# Reading the interface of a nanobody against a Planifilum HSP20 protein

The target is a protein from Planifilum, or possibly one domain of it, belonging to the HSP20 family of small heat shock proteins.

Target sequence: MESGFPWRKWVQLADRFLGEDFWSDLEKEVPDSVPKVDVYHTRSEVIVLVDLPGMEDLSRLQLRTDGQHLMIKGNIPSRYDRLDVSVAERPKGEFHRSIPLGAWVTRHQARARYRRGVLEVRLPKVSAPKTAPIRVREG

The binder is a nanobody of 112 residues, numbered sequentially along its chain and not by an antibody scheme.

Starting design: EVQLVESGGGLVQAGGSLRLSCVASGIPLSFYNLAWYRQPPGNERDWVATIFAATTDYADSVKGRFTVSRDNAKNTLYLQMNSLEPEDTATYYCWDQFNDIWGQGTLVTVSS

The predicted pose of the binder on its target:
Amino acid sequence: MESGFPWRKWVQLADRFLGEDFWSDLEKEVPDSVPKVDVYHTRSEVIVLVDLPGMEDLSRLQLRTDGQHLMIKGNIPSRYDRLDVSVAERPKGEFHRSIPLGAWVTRHQARARYRRGVLEVRLPKVSAPKTAPIRVREG
Amino acid sequence: EVQLVESGGGLVQAGGSLRLSCVASGIPLSFYNLAWYRQPPGNERDWVATIFAATTDYADSVKGRFTVSRDNAKNTLYLQMNSLEPEDTATYYCWDQFNDIWGQGTLVTVSS
């Protein structure tokens, strides 16, 4: 009696319990991570480069930030779905990534441009979200 | 030559609606993030909304009332403004941040 088990929900639940290290090891063993990214820092900005070759229609691409991560969601189209394949290493299909930025950024001043197969996102750095200052008393 | 031209502003009573347009030439809007900003009289420009691809984002003060959209065939960005309040009175601009190109603006006046 094995039908109907919601494996996707189970994987999501295991991720919350087992933590990032578990899933990082699985990703190394299942090379369908999508898409490949680099994150660079200048004094004033975080720059994210995302390999998205062959995108002619960006209507399904979503970019969001919570101030510390860049969330990217979309679909990489497949050109020859019905042909036999002998080596299949290129990523295809739906993807979603949450990319830690290593700095606090402003969400509404982000710049994004897609050119020559690369998505470039620039996010200006800001101070951490404001909290009421707590004066430290020595004594 | 890159140009952004806003239109659709005017006088409207509180609670009313307007749709602003920003027609672009010289850039393909589908591949760039674009933003709506507004400048209330005597104040600095404030961010209103941003669109890139399928992603939209809004300032808290307009969320739920304003909708940004795009028509790629006409290379035109839209801002649908509903439930307008007197505090929405401003000159509205569209902005291409990568090329640092602003439109000339369109004035929206919301009367009480």
């Amino acid at each position: 009696m094995e039908s109907g088990f919601p494996w996707r929900k189970w994987v999501q639940l295991a991720d919350r319990f087992l933590g990032e290290d578990f899933w990082s090891d699985l990703e190394k063993e299942v090379p369908d991570s999508v898409p490949k990214v680099d994150v660079y820092h200048t004094r004033s900005e975080v720059i994210v480069l995302v390999d998205l070759p062959g995108m002619e229609d960006l209507s399904r691409l979503q970019l969001r930030t919570d101030g510390q991560h860049l969330m990217i969601k979309g679909n990489i189209p497949s050109r020859y779905d019905r042909l036999d394949v002998s080596v299949a290493e290129r990523p295809k299909g739906e993807f979603h990534r949450s990319i830690p930025l290593g700095a606090w950024v402003t969400r509404h001043q982000a710049r994004a441009r897609y050119r020559r197969g690369v998505l470039e996102v620039r996010l200006p750095k800001v101070s951490a979200p404001k909290t009421a200052p707590i004066r430290v008393r020595e004594g | 030559e890159v140009q952004l031209v806003e239109s659709g502003g005017g006088l409207v009573q509180a609670g009313g609606s307007l749709r602003l347009s920003c027609v672009a030439s010289g850039i393909p809007l589908s591949f760039y993030n674009l933003a709506w900003y507004r400048q209330p009289p005597g104040n600095e420009r404030d961010w209103v909304a941003t669109i890139f691809a399928a992603t939209t984002d809004y300032a808290d003060s307009v969320k739920g009332r304003f909708t940004v959209s795009r028509d790629n065939a006409k290379n035109t960005l839209y801002l649908q403004m509903n439930s307008l309040e007197p505090e929405d009175t401003a000159t509205y601009y569209c902005w291409d941040q990568f090329n640092d190109i602003w439109g000339q603006g369109t004035l929206v006046t919301v009367s009480s």

The site spans target residues M55 to L63 and R107 to Y114, with L119, E120 and R122 alongside, and mixes loops with strands. Every structure and outcome here is computed, and none is confirmed by experiment.

## Trial 1

Problem: What does Q97W do in the binder's CDR3?

Solution: It brings a predicted loss. Q97 rests against target R111, whereas the tryptophan variant has no reliable pose. The rigid ring may be too bulky for a place that suits a flexible, polar side chain.

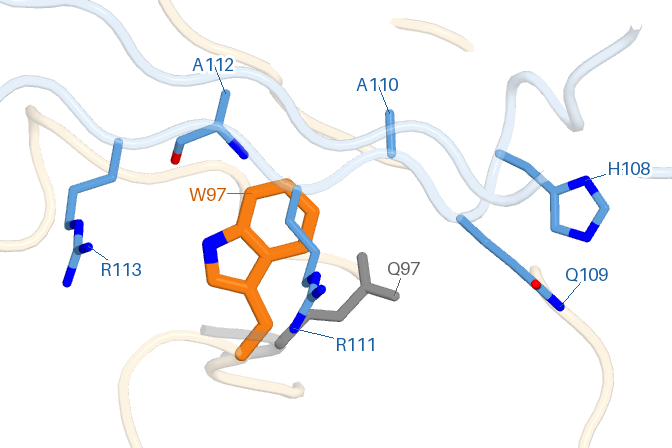
Q97W, laid onto the earlier pose near target R111, with the old side chain gray, the new one orange and target residues blue. Each close-up shows one of several predicted models, with close polar atoms joined by dashes; the text goes by what most predictions agree on, which may be fewer bonds.

## Trial 2

Problem: How does F52Y fare in CDR2?

Solution: The variant is inferior by the score. F52 lies against target L63, A112 and L119, and with tyrosine the model cannot place the binder confidently. This nonpolar patch probably accommodates an added hydroxyl poorly.

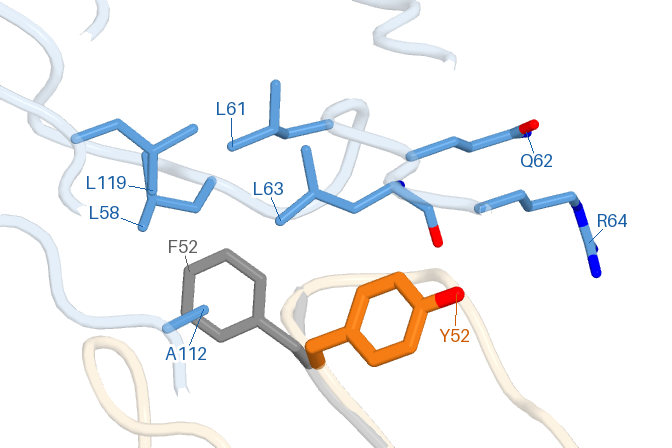
F52Y, laid onto the earlier pose, with target L63, A112 and L119.

## Trial 3

Problem: What follows from A53P, the next position in CDR2?

Solution: The design is less likely to bind, by the model. A53 touches target L58 and L61, but proline leaves the pose uncertain. Its ring restricts the backbone and may distort the loop.

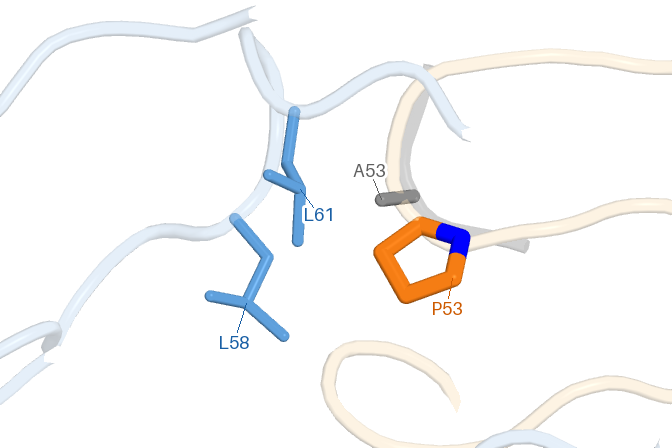
A53P, laid onto the earlier pose, with target L58 and L61.

## Trial 4

Problem: Does S30I in CDR1 make a difference?

Solution: The score is essentially unchanged. Serine only grazes target L58, while isoleucine packs against it. Extra nonpolar contact here apparently adds little, and S30 stays.

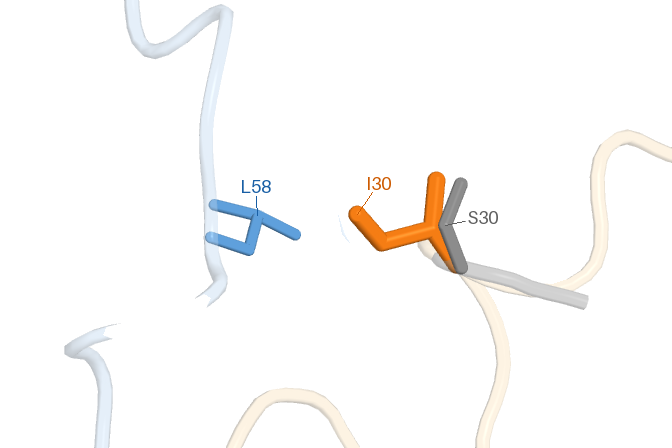
S30I beside target L58.

## Trial 5

Problem: What happens with F52I, an aliphatic replacement in CDR2?

Solution: It is expected to reduce affinity. No dependable pose replaces the packing of F52 on target L63, A112 and L119. Taken with tyrosine, this suggests that the patch needs both the flat shape and the nonpolar character of phenylalanine.

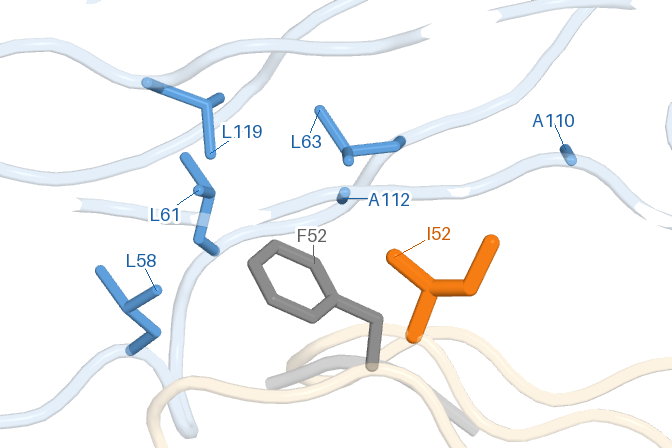
F52I with target L63, A112 and L119.

## Trial 6

Problem: How does N33T in CDR1 affect the design?

Solution: It gives a large predicted gain and becomes the working design. Like asparagine, threonine packs on target R111 and hydrogen-bonds to the A112 backbone through both side chain and main chain. It gives up the bond to the A110 backbone and the packing on A112.

Elsewhere, binder F31 gains contact with target E56, and F52 with L58. Binder D57 trades its salt bridge with R107 for a hydrogen bond to H108, and F98 leaves R111. Threonine is compact and favors strand geometry, so it may seat the binder better along the target strand.

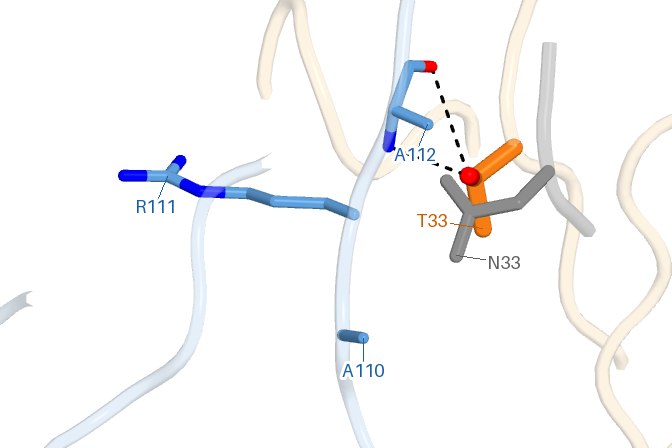
N33T with target A110, R111 and A112.

## Trial 7

Problem: With T33 in place, what does F31L do in CDR1?

Solution: The predicted loss is large. F31 packs against target E56, L58 and Y114, and its backbone bonds to that of Y114. The leucine variant has no trustworthy pose, perhaps because a smaller side chain cannot span both stretches of the site.

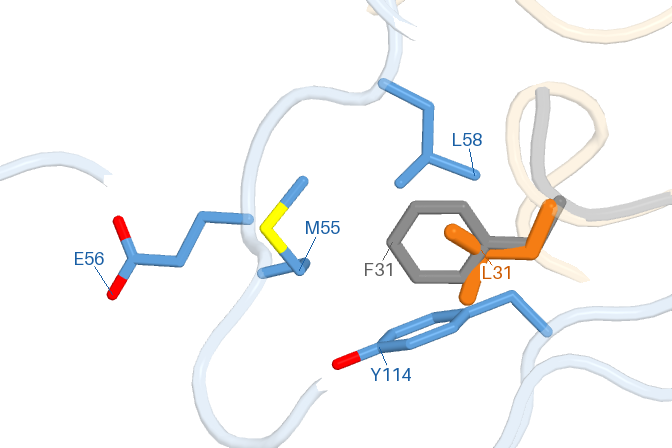
F31L with target E56, L58 and Y114.

## Trial 8

Problem: How does F98E, which puts a charge into CDR3, compare?

Solution: It is far inferior by the score. F98 covers target A112, R113 and E120, while glutamate leaves the binder's placement unresolved. Nearby arginines might seem to invite an acid, but this one removes a broad packing surface and could repel E120.

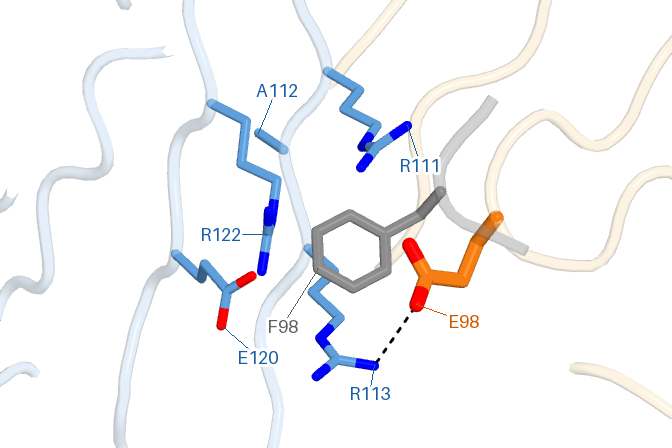
F98E with target A112, R113 and E120.

## Trial 9

Problem: What is the effect of T56S in CDR2?

Solution: The model sees neither gain nor loss. T56 has no persistent target contact in the working design, and serine merely brushes target R64. Binder F98 regains contact with R111 without evident benefit, so T56 remains.

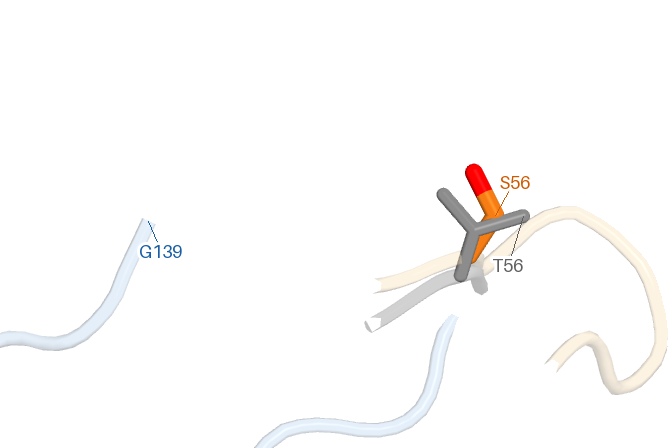
T56S, with target G139 drawn.

## Trial 10

Problem: What comes of F98W in CDR3?

Solution: It is expected to enhance affinity, and it joins the working design. Tryptophan keeps the contacts with target A112, R113 and E120 and extends to R111 and R122. Binder Q97 gains hydrogen bonds to the backbone of Q109 and A110, while F52 loses contact with L61. The larger ring plausibly covers more of the long target side chains, which offer packing surface despite their charged tips.

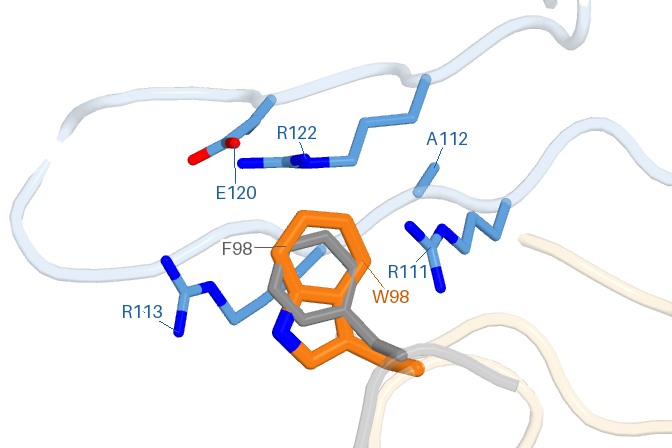
F98W with target R111, A112, R113, E120 and R122.

## Trial 11

Problem: How does the N33T/F98W design respond to T55I in CDR2?

Solution: It becomes much less likely to bind, by the model. T55 hydrogen-bonds to the backbone of target L63, whereas isoleucine can only pack on Q62 and L63. Binder A54 gains contact with S59 but loses its backbone bond to L61, and Q97 leaves R111. The new packing seems a poor exchange for the hydrogen bonds holding this loop.

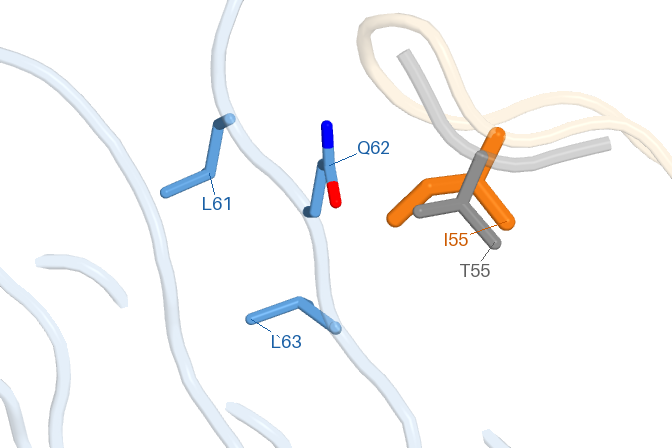
T55I with target L61, Q62 and L63.

## Trial 12

Problem: What does the charge reversal D100R do in CDR3?

Solution: The variant is superior by the score, so the change is carried forward. D100 has no lasting target contact, and R100 sits near target R111, a like charge that would normally be unfavorable. Binder D57 recovers its salt bridge with R107, while Q97 loses its Q109 bond and R111 packing. The restored bridge may help, but the contacts do not clearly explain the result.

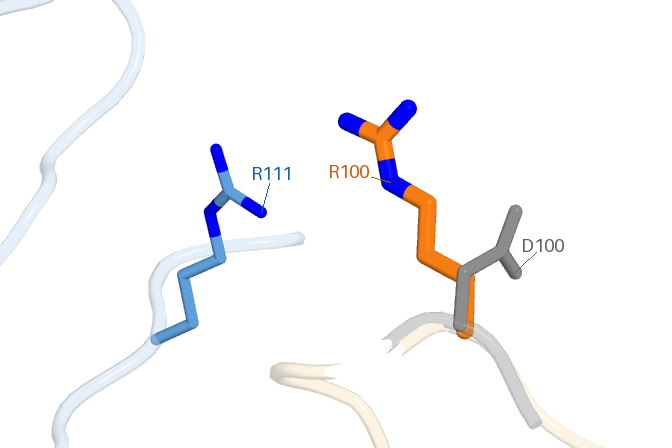
D100R near target R111.

## Trial 13

Problem: On the N33T/F98W/D100R design, what follows from A53G in CDR2?

Solution: Predicted affinity stays about level. Glycine retains only faint contact with target L58 and L61, while binder F52 picks up packing on L61, possibly compensating. Alanine stays, although the position appears to tolerate a missing methyl better than a proline ring.

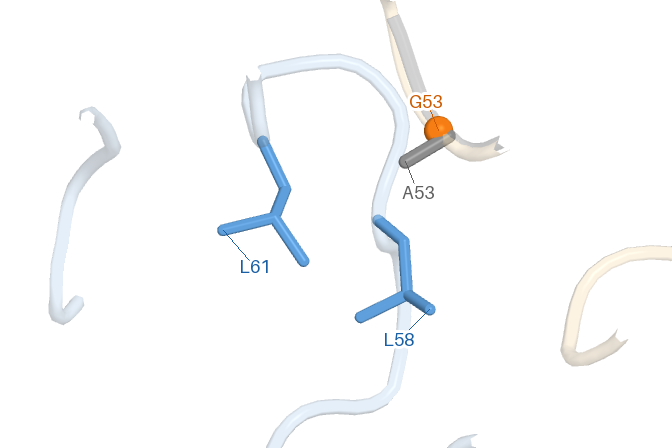
A53G with target L58 and L61.

## Trial 14

Problem: How does T55S in CDR2 turn out?

Solution: The two designs are comparable by the score, and T55 is kept. Serine preserves the hydrogen bond to the target L63 backbone. Set beside isoleucine, this points to the hydroxyl as the useful part of threonine.

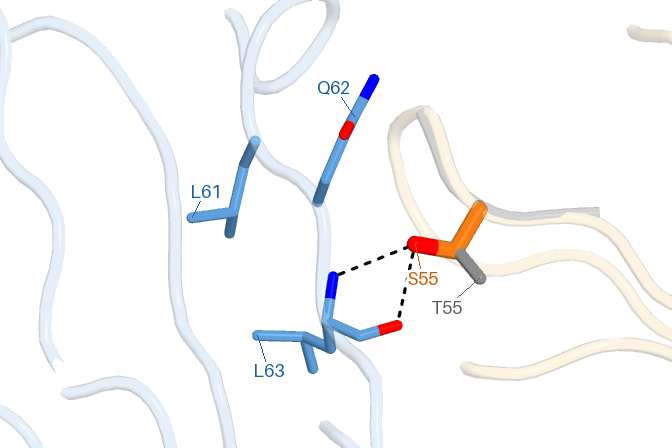
T55S with target L61, Q62 and L63.

## Trial 15

Problem: What does P28R do in CDR1?

Solution: The prediction hardly moves, so P28 stays. Proline makes no consistent target contact, while arginine reaches the backbone of target E56 with a hydrogen bond. That bond may only just repay the cost of ordering a long side chain.

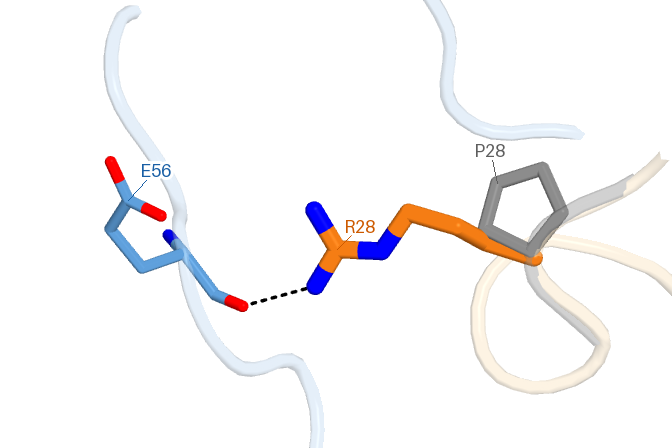
P28R near target E56.

## Trial 16

Problem: What is the outcome of T33W in CDR1?

Solution: It is expected to reduce affinity sharply. Tryptophan packs on target A110, R111 and A112 and keeps the main-chain bond to A112, but loses threonine's side-chain bond to that backbone. Since asparagine also trails threonine, compact fit probably matters here along with hydrogen bonding.

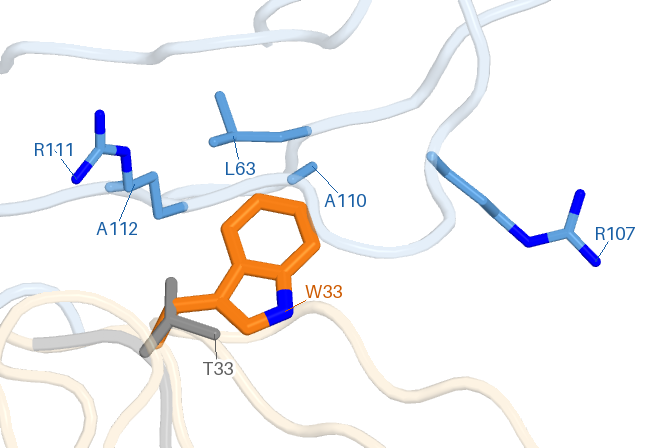
T33W with target A110, R111 and A112.

## Trial 17

Problem: How does Y32W fare in CDR1?

Solution: A large predicted loss results. Both rings pack on target R113, but with tryptophan, binder F31 loses contact with E56. The larger ring may disturb its neighbor, though so small a contact difference does not fully explain the loss.

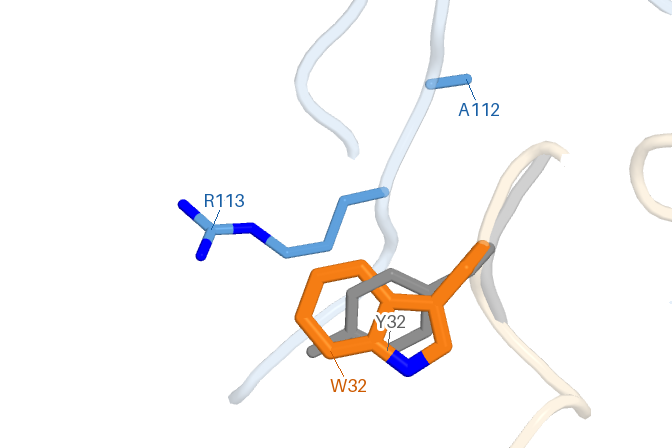
Y32W with target A112 and R113.

## What this target wants from a binder

The best design is N33T/F98W/D100R. It is far superior to the starting design by the score, and its interface is predicted with confidence.

Final design: EVQLVESGGGLVQAGGSLRLSCVASGIPLSFYTLAWYRQPPGNERDWVATIFAATTDYADSVKGRFTVSRDNAKNTLYLQMNSLEPEDTATYYCWDQWNRIWGQGTLVTVSS

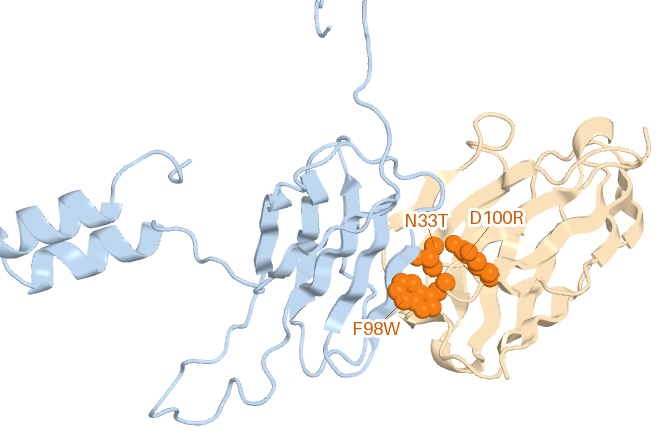
The final complex, with the target pale blue, the binder pale orange and the side chains of N33T/F98W/D100R as orange spheres.

The predictions favor a binder that grips exposed target backbone. Binder positions 31, 33 and 54 form main-chain bonds with target Y114, A112 and L61. Small hydroxyl side chains reinforce them: threonine at 33 for A112, and threonine or serine at 55 for L63.

They also favor particular rings around these bonds. Phenylalanine suits 31, against target L58 and Y114, and 52, against L58, L63, A112 and L119. Tyrosine at 32 lies on R113, and tryptophan at 98 spreads across R111, R113, E120 and R122. Arginine is preferred to aspartate at 100, for uncertain reasons, while the changes tried at 28, 30 and 56 make little difference.

By the model, the changes to avoid are tryptophan at 32, 33 or 97, leucine at 31, tyrosine or isoleucine at 52, proline at 53, isoleucine at 55 and glutamate at 98.